Interface edits in a nanobody against primosomal replication protein N

The nanobody covered a surface of primosomal replication protein N, from Betaproteobacteria, made up of a helix, a strand near the C-terminus and the loop after it. All structures were predicted, and effects on binding were computed from them rather than measured.

Target sequence: MNRVELTGDLTERLALRYTPAGVPVTECRIRHESEQVEAGMPRRVECEIPAIGLGDAAKWLQAATTGSAVRVTGFLAAKSRNSKQLVLHIEQLEFLEGN

Starting nanobody, numbered sequentially: EVQLVESGGGVVQPGGSLRLSCAASGFIYRIGDMYWYRQAAGIERELIASITSDGTTNYVDSVKGRFTISRDNSENTMYLQMNSLRAEDTGLYYCTAIIITRVSSRRLRVSDYWGQGTLVTVSS

The target's helix presented Asp56, Lys59 and Trp60, while the strand and loop presented Leu93 through Glu97. The binder's CDR3 ran along that stretch, forming backbone hydrogen bonds. Each variant was built on and compared with the current lead, initially the starting nanobody.

(1) Tyr35Glu replaced a CDR1 residue that grazed target Lys59. The edit was expected to hurt. No reliable pose emerged, so the contacts offered no explanation.

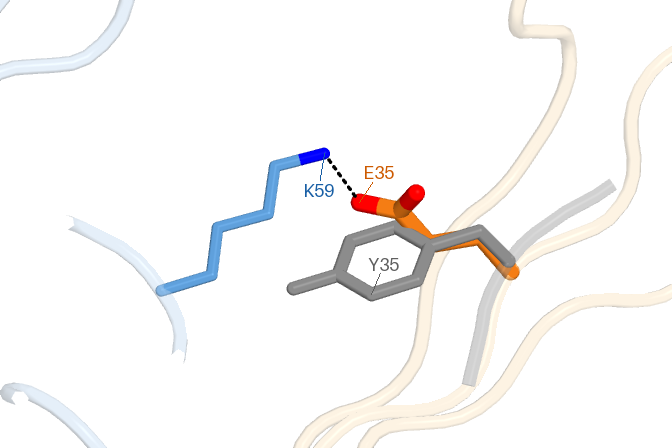
Tyr35Glu beside target Lys59, with the old side chain gray, the new one orange and the target blue. In every panel, a dashed line is a polar contact in that particular model; the text follows the consensus of the predictions, so the two can differ.

(2) Leu108Pro + Arg109Ser + Asp112Ser altered CDR3. On the target, the leucine had hydrogen-bonded to the Phe95 backbone, the arginine had paired with Glu94, and the aspartate had contacted Asp56 and Trp60. Together the edits were expected to hurt. The binder could not be placed confidently, perhaps partly because proline cannot donate a backbone hydrogen bond.

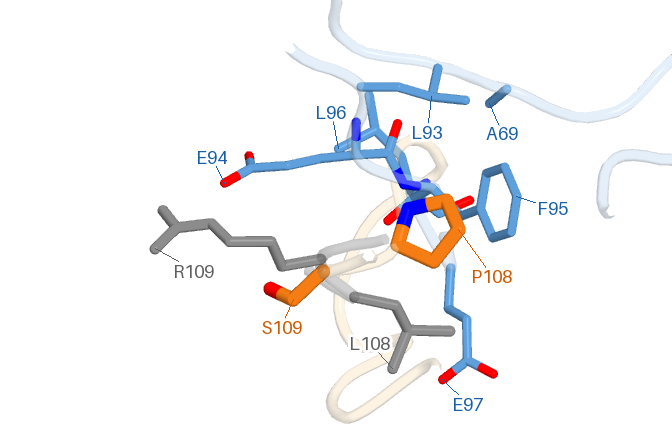
Leu108Pro and Arg109Ser, overlaid on the earlier pose, near target Glu94, Phe95 and Glu97.

(3) Tyr35Trp + Ser105Glu + Ser111Arg changed residues that lightly touched target Lys59, Glu97 and Trp60, respectively. This set was expected to help, and the variant became the current lead. Binder Arg111 now lay against target Trp60, a possible source of the gain, while binder Trp35 found no steady partner. Some contacts elsewhere were lost, including the salt bridge from binder Arg109 to target Glu94.

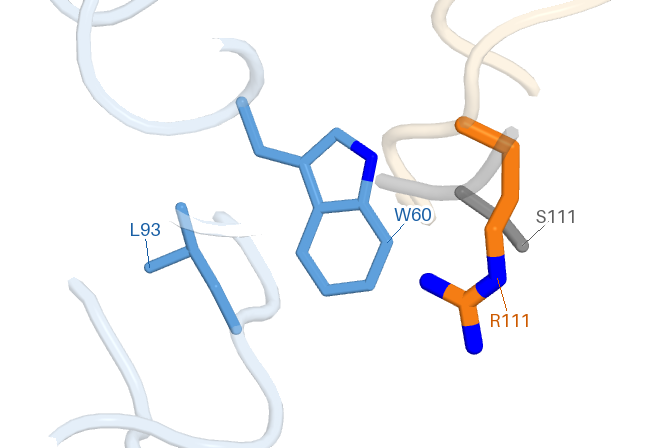
Ser111Arg with target Trp60 and Leu93.

(4) Tyr29Ser + Arg106Lys replaced a CDR1 tyrosine that brushed target Glu97 and a CDR3 arginine bonded to that residue's backbone. Predicted binding was about unchanged, and the current lead stayed. Binder Lys106 kept the bond, presumably because it involved only main-chain atoms, and Ser29 made no lasting contact.

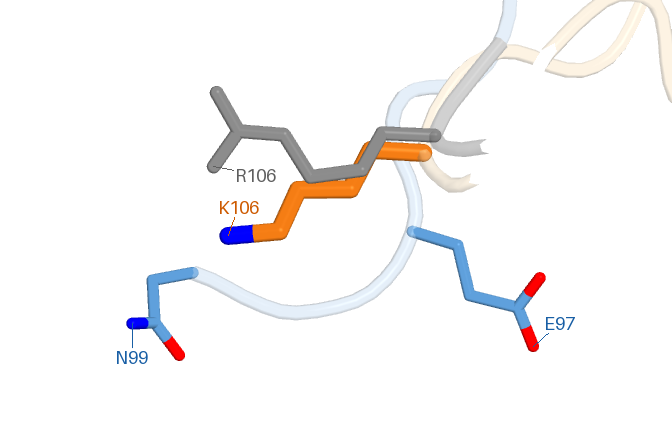
Arg106Lys with target Glu97 and Asn99.

(5) Arg30Trp + Glu105Lys + Val110Tyr spanned CDR1 and CDR3. On the target, the arginine had bonded to the Ala63 backbone, the glutamate had grazed Glu97, and the valine had nestled against Trp60, Leu93 and Phe95. The combination was expected to hurt greatly and gave no dependable pose. Tyrosine may have been too large for the valine's site, although no edit was isolated.

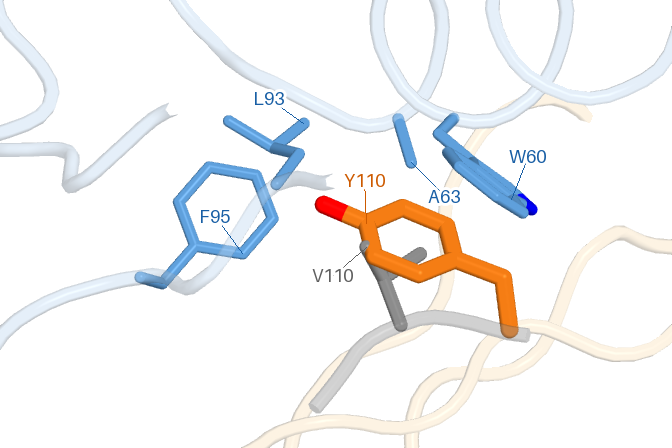
Val110Tyr among target Trp60, Ala63, Leu93 and Phe95.

(6) Tyr29Phe + Arg102Lys exchanged two residues in marginal contact with target Glu97. Though conservative, the pair was expected to hurt badly. The pose became uncertain, and such light contacts did not explain so large a loss.

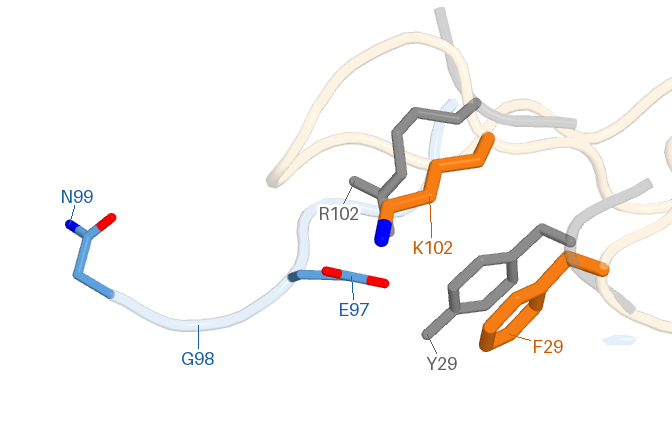
Tyr29Phe and Arg102Lys near target Glu97, Gly98 and Asn99.

(7) Trp35Glu + Val103Ile changed a CDR1 and a CDR3 residue, neither with a steady target contact. The edits were expected to help and were carried forward. Binder Glu35 formed a salt bridge with target Lys59, and binder Ile103 rested on target Glu94. Either could have contributed. Since glutamate at position 35 had fared poorly in variant 1, any benefit from it probably depended on the surrounding sequence.

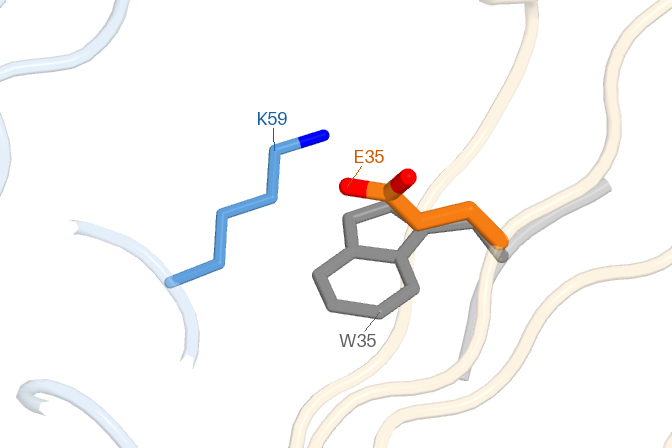
Trp35Glu beside target Lys59.

(8) Val110Ile added one carbon to the side chain seated against target Trp60, Leu93 and Phe95. This was expected to hurt severely. No reliable pose remained, suggesting that this hydrophobic site had little spare room, consistent with variant 5.

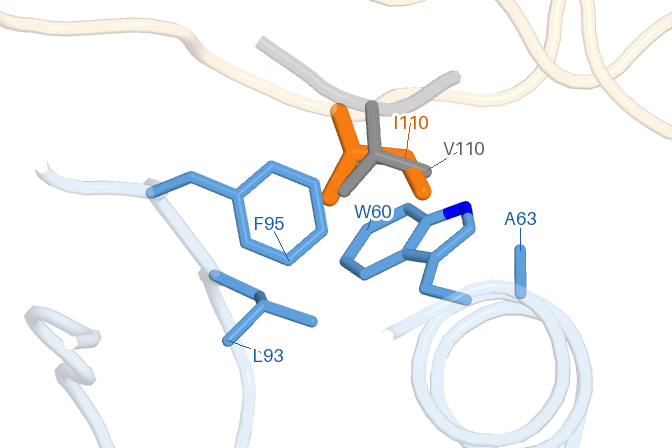
Val110Ile among target Trp60, Ala63, Leu93 and Phe95.

(9) Leu108Val shortened the CDR3 residue that lay on target Phe95 and bonded to its backbone. The edit was expected to hurt greatly, and the binder's placement became uncertain. Valine, which branches closer to the backbone, may not have reached the aromatic ring as well.

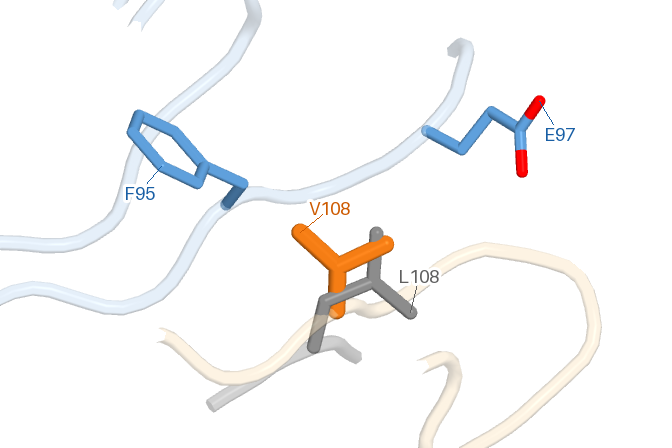
Leu108Val with target Phe95 and Glu97.

(10) Leu108Arg put a long, charged side chain at the same contact with target Phe95. It too was expected to hurt greatly. The arginine kept the Phe95 contacts and added hydrogen bonds to the backbone of target Leu96 and Asn99, but binder Tyr29 lost its hold on target Glu97. The added bonds apparently did not make up for that loss or for leucine's nonpolar fit.

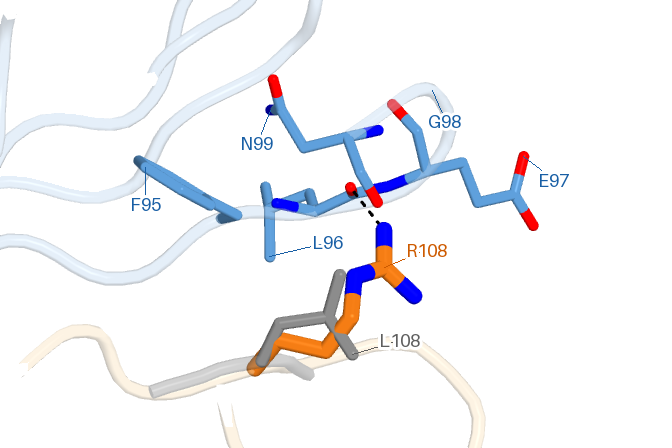
Leu108Arg alongside target Phe95 through Asn99.

(11) Asp112Ser removed a CDR3 negative charge that sat close to target Asp56. Expected to help greatly, the edit entered the current lead. The serine packed against target Asp56 and hydrogen-bonded to Trp60. Binder Ile98 also gained contact with that tryptophan, and binder Val110 gained a backbone bond to target Leu93, although binder Arg30 lost its bond to target Ala63. Relief of charge repulsion probably let CDR3 settle closer. The same edit had appeared in variant 2, where its companions may have masked a benefit.

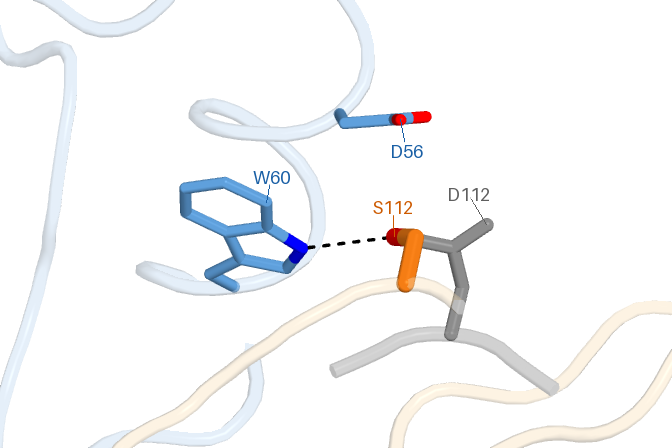
Asp112Ser with target Asp56 and Trp60.

(12) Arg106Ser + Leu108Gln changed the residues bonded to the backbone of target Glu97 and Phe95, respectively. The pair was expected to hurt badly. Both backbone bonds survived, and the glutamine added a hydrogen bond to target Glu97, so the contacts did not account for the result. A polar group in place of leucine was one plausible cost.

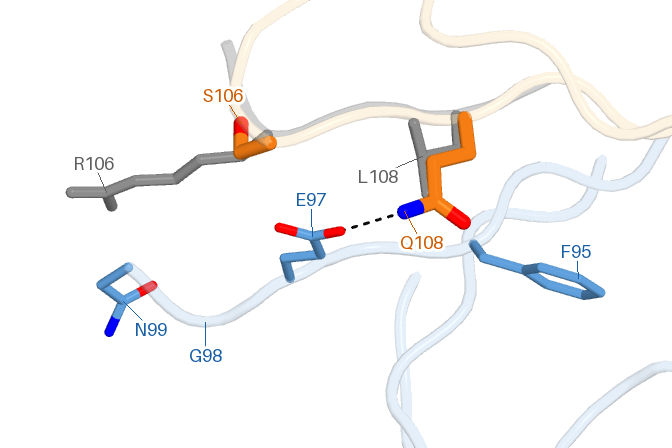
Arg106Ser and Leu108Gln near target Phe95, Glu97 and Asn99.

(13) Arg102Phe + Arg111Glu replaced one arginine that formed a salt bridge with target Glu97 and another that skimmed target Trp60. These edits were expected to hurt severely. The phenylalanine found no steady partner, while the glutamate still only skimmed the tryptophan. Losing the salt bridge and making CDR3 more negative near an acidic surface may both have mattered.

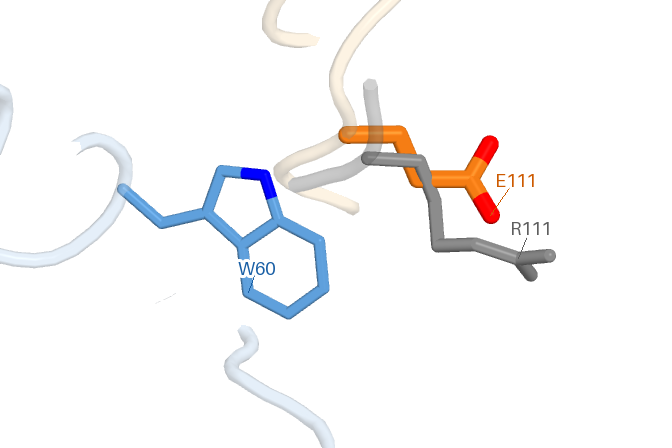
Arg111Glu beside target Trp60.

(14) Tyr29Asp + Leu108Ile + Arg111Lys altered residues that, on the target, hydrogen-bonded to Glu97, lay against Phe95 and grazed Trp60, respectively. The set was expected to hurt greatly and yielded no trustworthy pose. Aspartate may have repelled target Glu97, and isoleucine branches early as valine does, but their effects could not be separated.

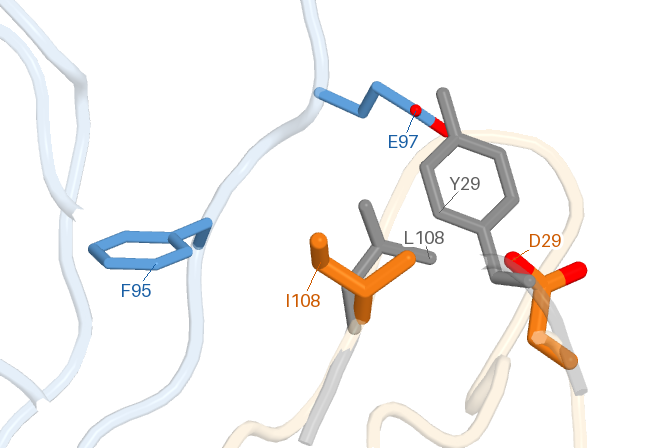
Tyr29Asp and Leu108Ile with target Phe95 and Glu97.

(15) Ile98Val + Ile100Ser + Arg107Tyr changed three CDR3 residues. On the target, the first had contacted Lys59 and Trp60, the second had contacted Phe95, and the third had paired with Glu94 and touched Leu96, close to the like-charged Arg71. The combination was expected to hurt badly. The tyrosine spread over target Arg71 and Glu94 through Leu96 but could not keep the salt bridge, though binder Arg109 formed one. The valine lost target Lys59, the serine lost Phe95, and binder Val110 stopped packing against target Leu93. Reduced hydrophobic packing probably outweighed the gains.

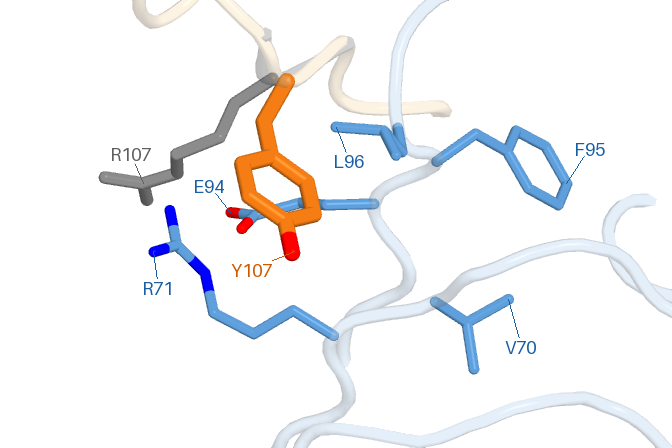
Arg107Tyr with target Arg71, Glu94, Phe95 and Leu96.

(16) Ile103Thr put a smaller, polar residue where isoleucine rested on target Glu94. The edit was expected to hurt. Threonine made only glancing contact there, suggesting that the larger side chain's packing had been useful.

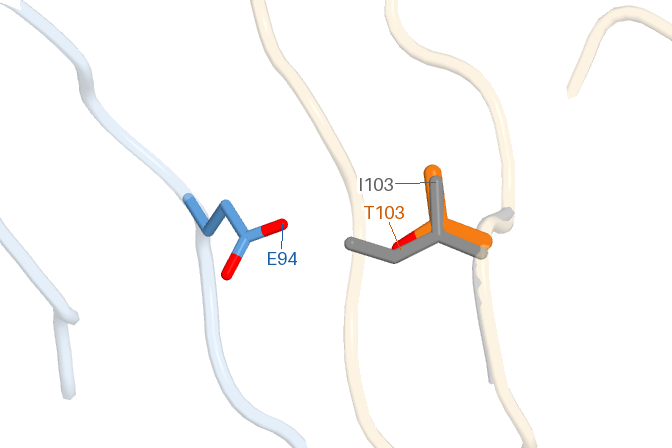
Ile103Thr beside target Glu94.

The best design was variant 11, which carried Tyr35Glu + Val103Ile + Ser105Glu + Ser111Arg + Asp112Ser. It was predicted to bind far better than the starting nanobody, with moderate confidence in the modelled interface.

Final sequence: EVQLVESGGGVVQPGGSLRLSCAASGFIYRIGDMEWYRQAAGIERELIASITSDGTTNYVDSVKGRFTISRDNSENTMYLQMNSLRAEDTGLYYCTAIIITRISERRLRVRSYWGQGTLVTVSS

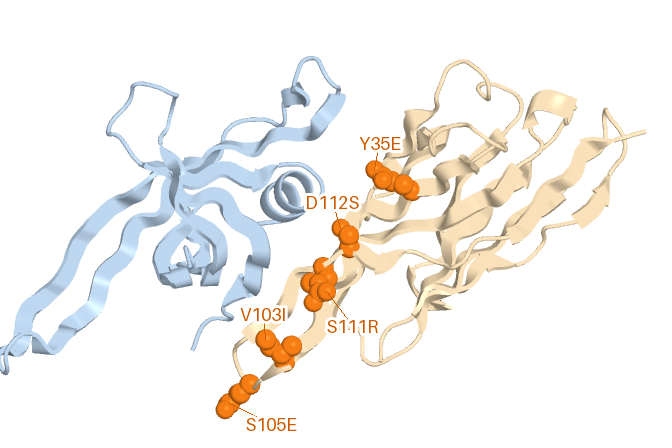
The final complex, with the target pale blue, the binder pale orange and side chains that differ from the start as orange spheres.

Overall, the predictions favored a CDR3 whose positions 106, 108 and 110 paired with the backbone of target Glu97, Phe95 and Leu93, and whose nonpolar side chains fitted closely over target Trp60, Leu93 and Phe95. Binder Leu108 and Val110 tolerated none of the replacements tried, even conservative ones. Binder Ile98 and Ile100 extended this packing, although neither was edited alone.

Around that core, the predictions favored a small, neutral, polar residue at binder position 112, beside target Asp56, and isoleucine at 103, against target Glu94. With less direct support, they favored binder Glu35 opposite target Lys59, binder Tyr29 and Arg102 at target Glu97, and binder Arg107 at target Glu94. They disfavored negative charge at binder position 112, extra bulk at 110, and trading well-fitted nonpolar side chains for additional polar contacts.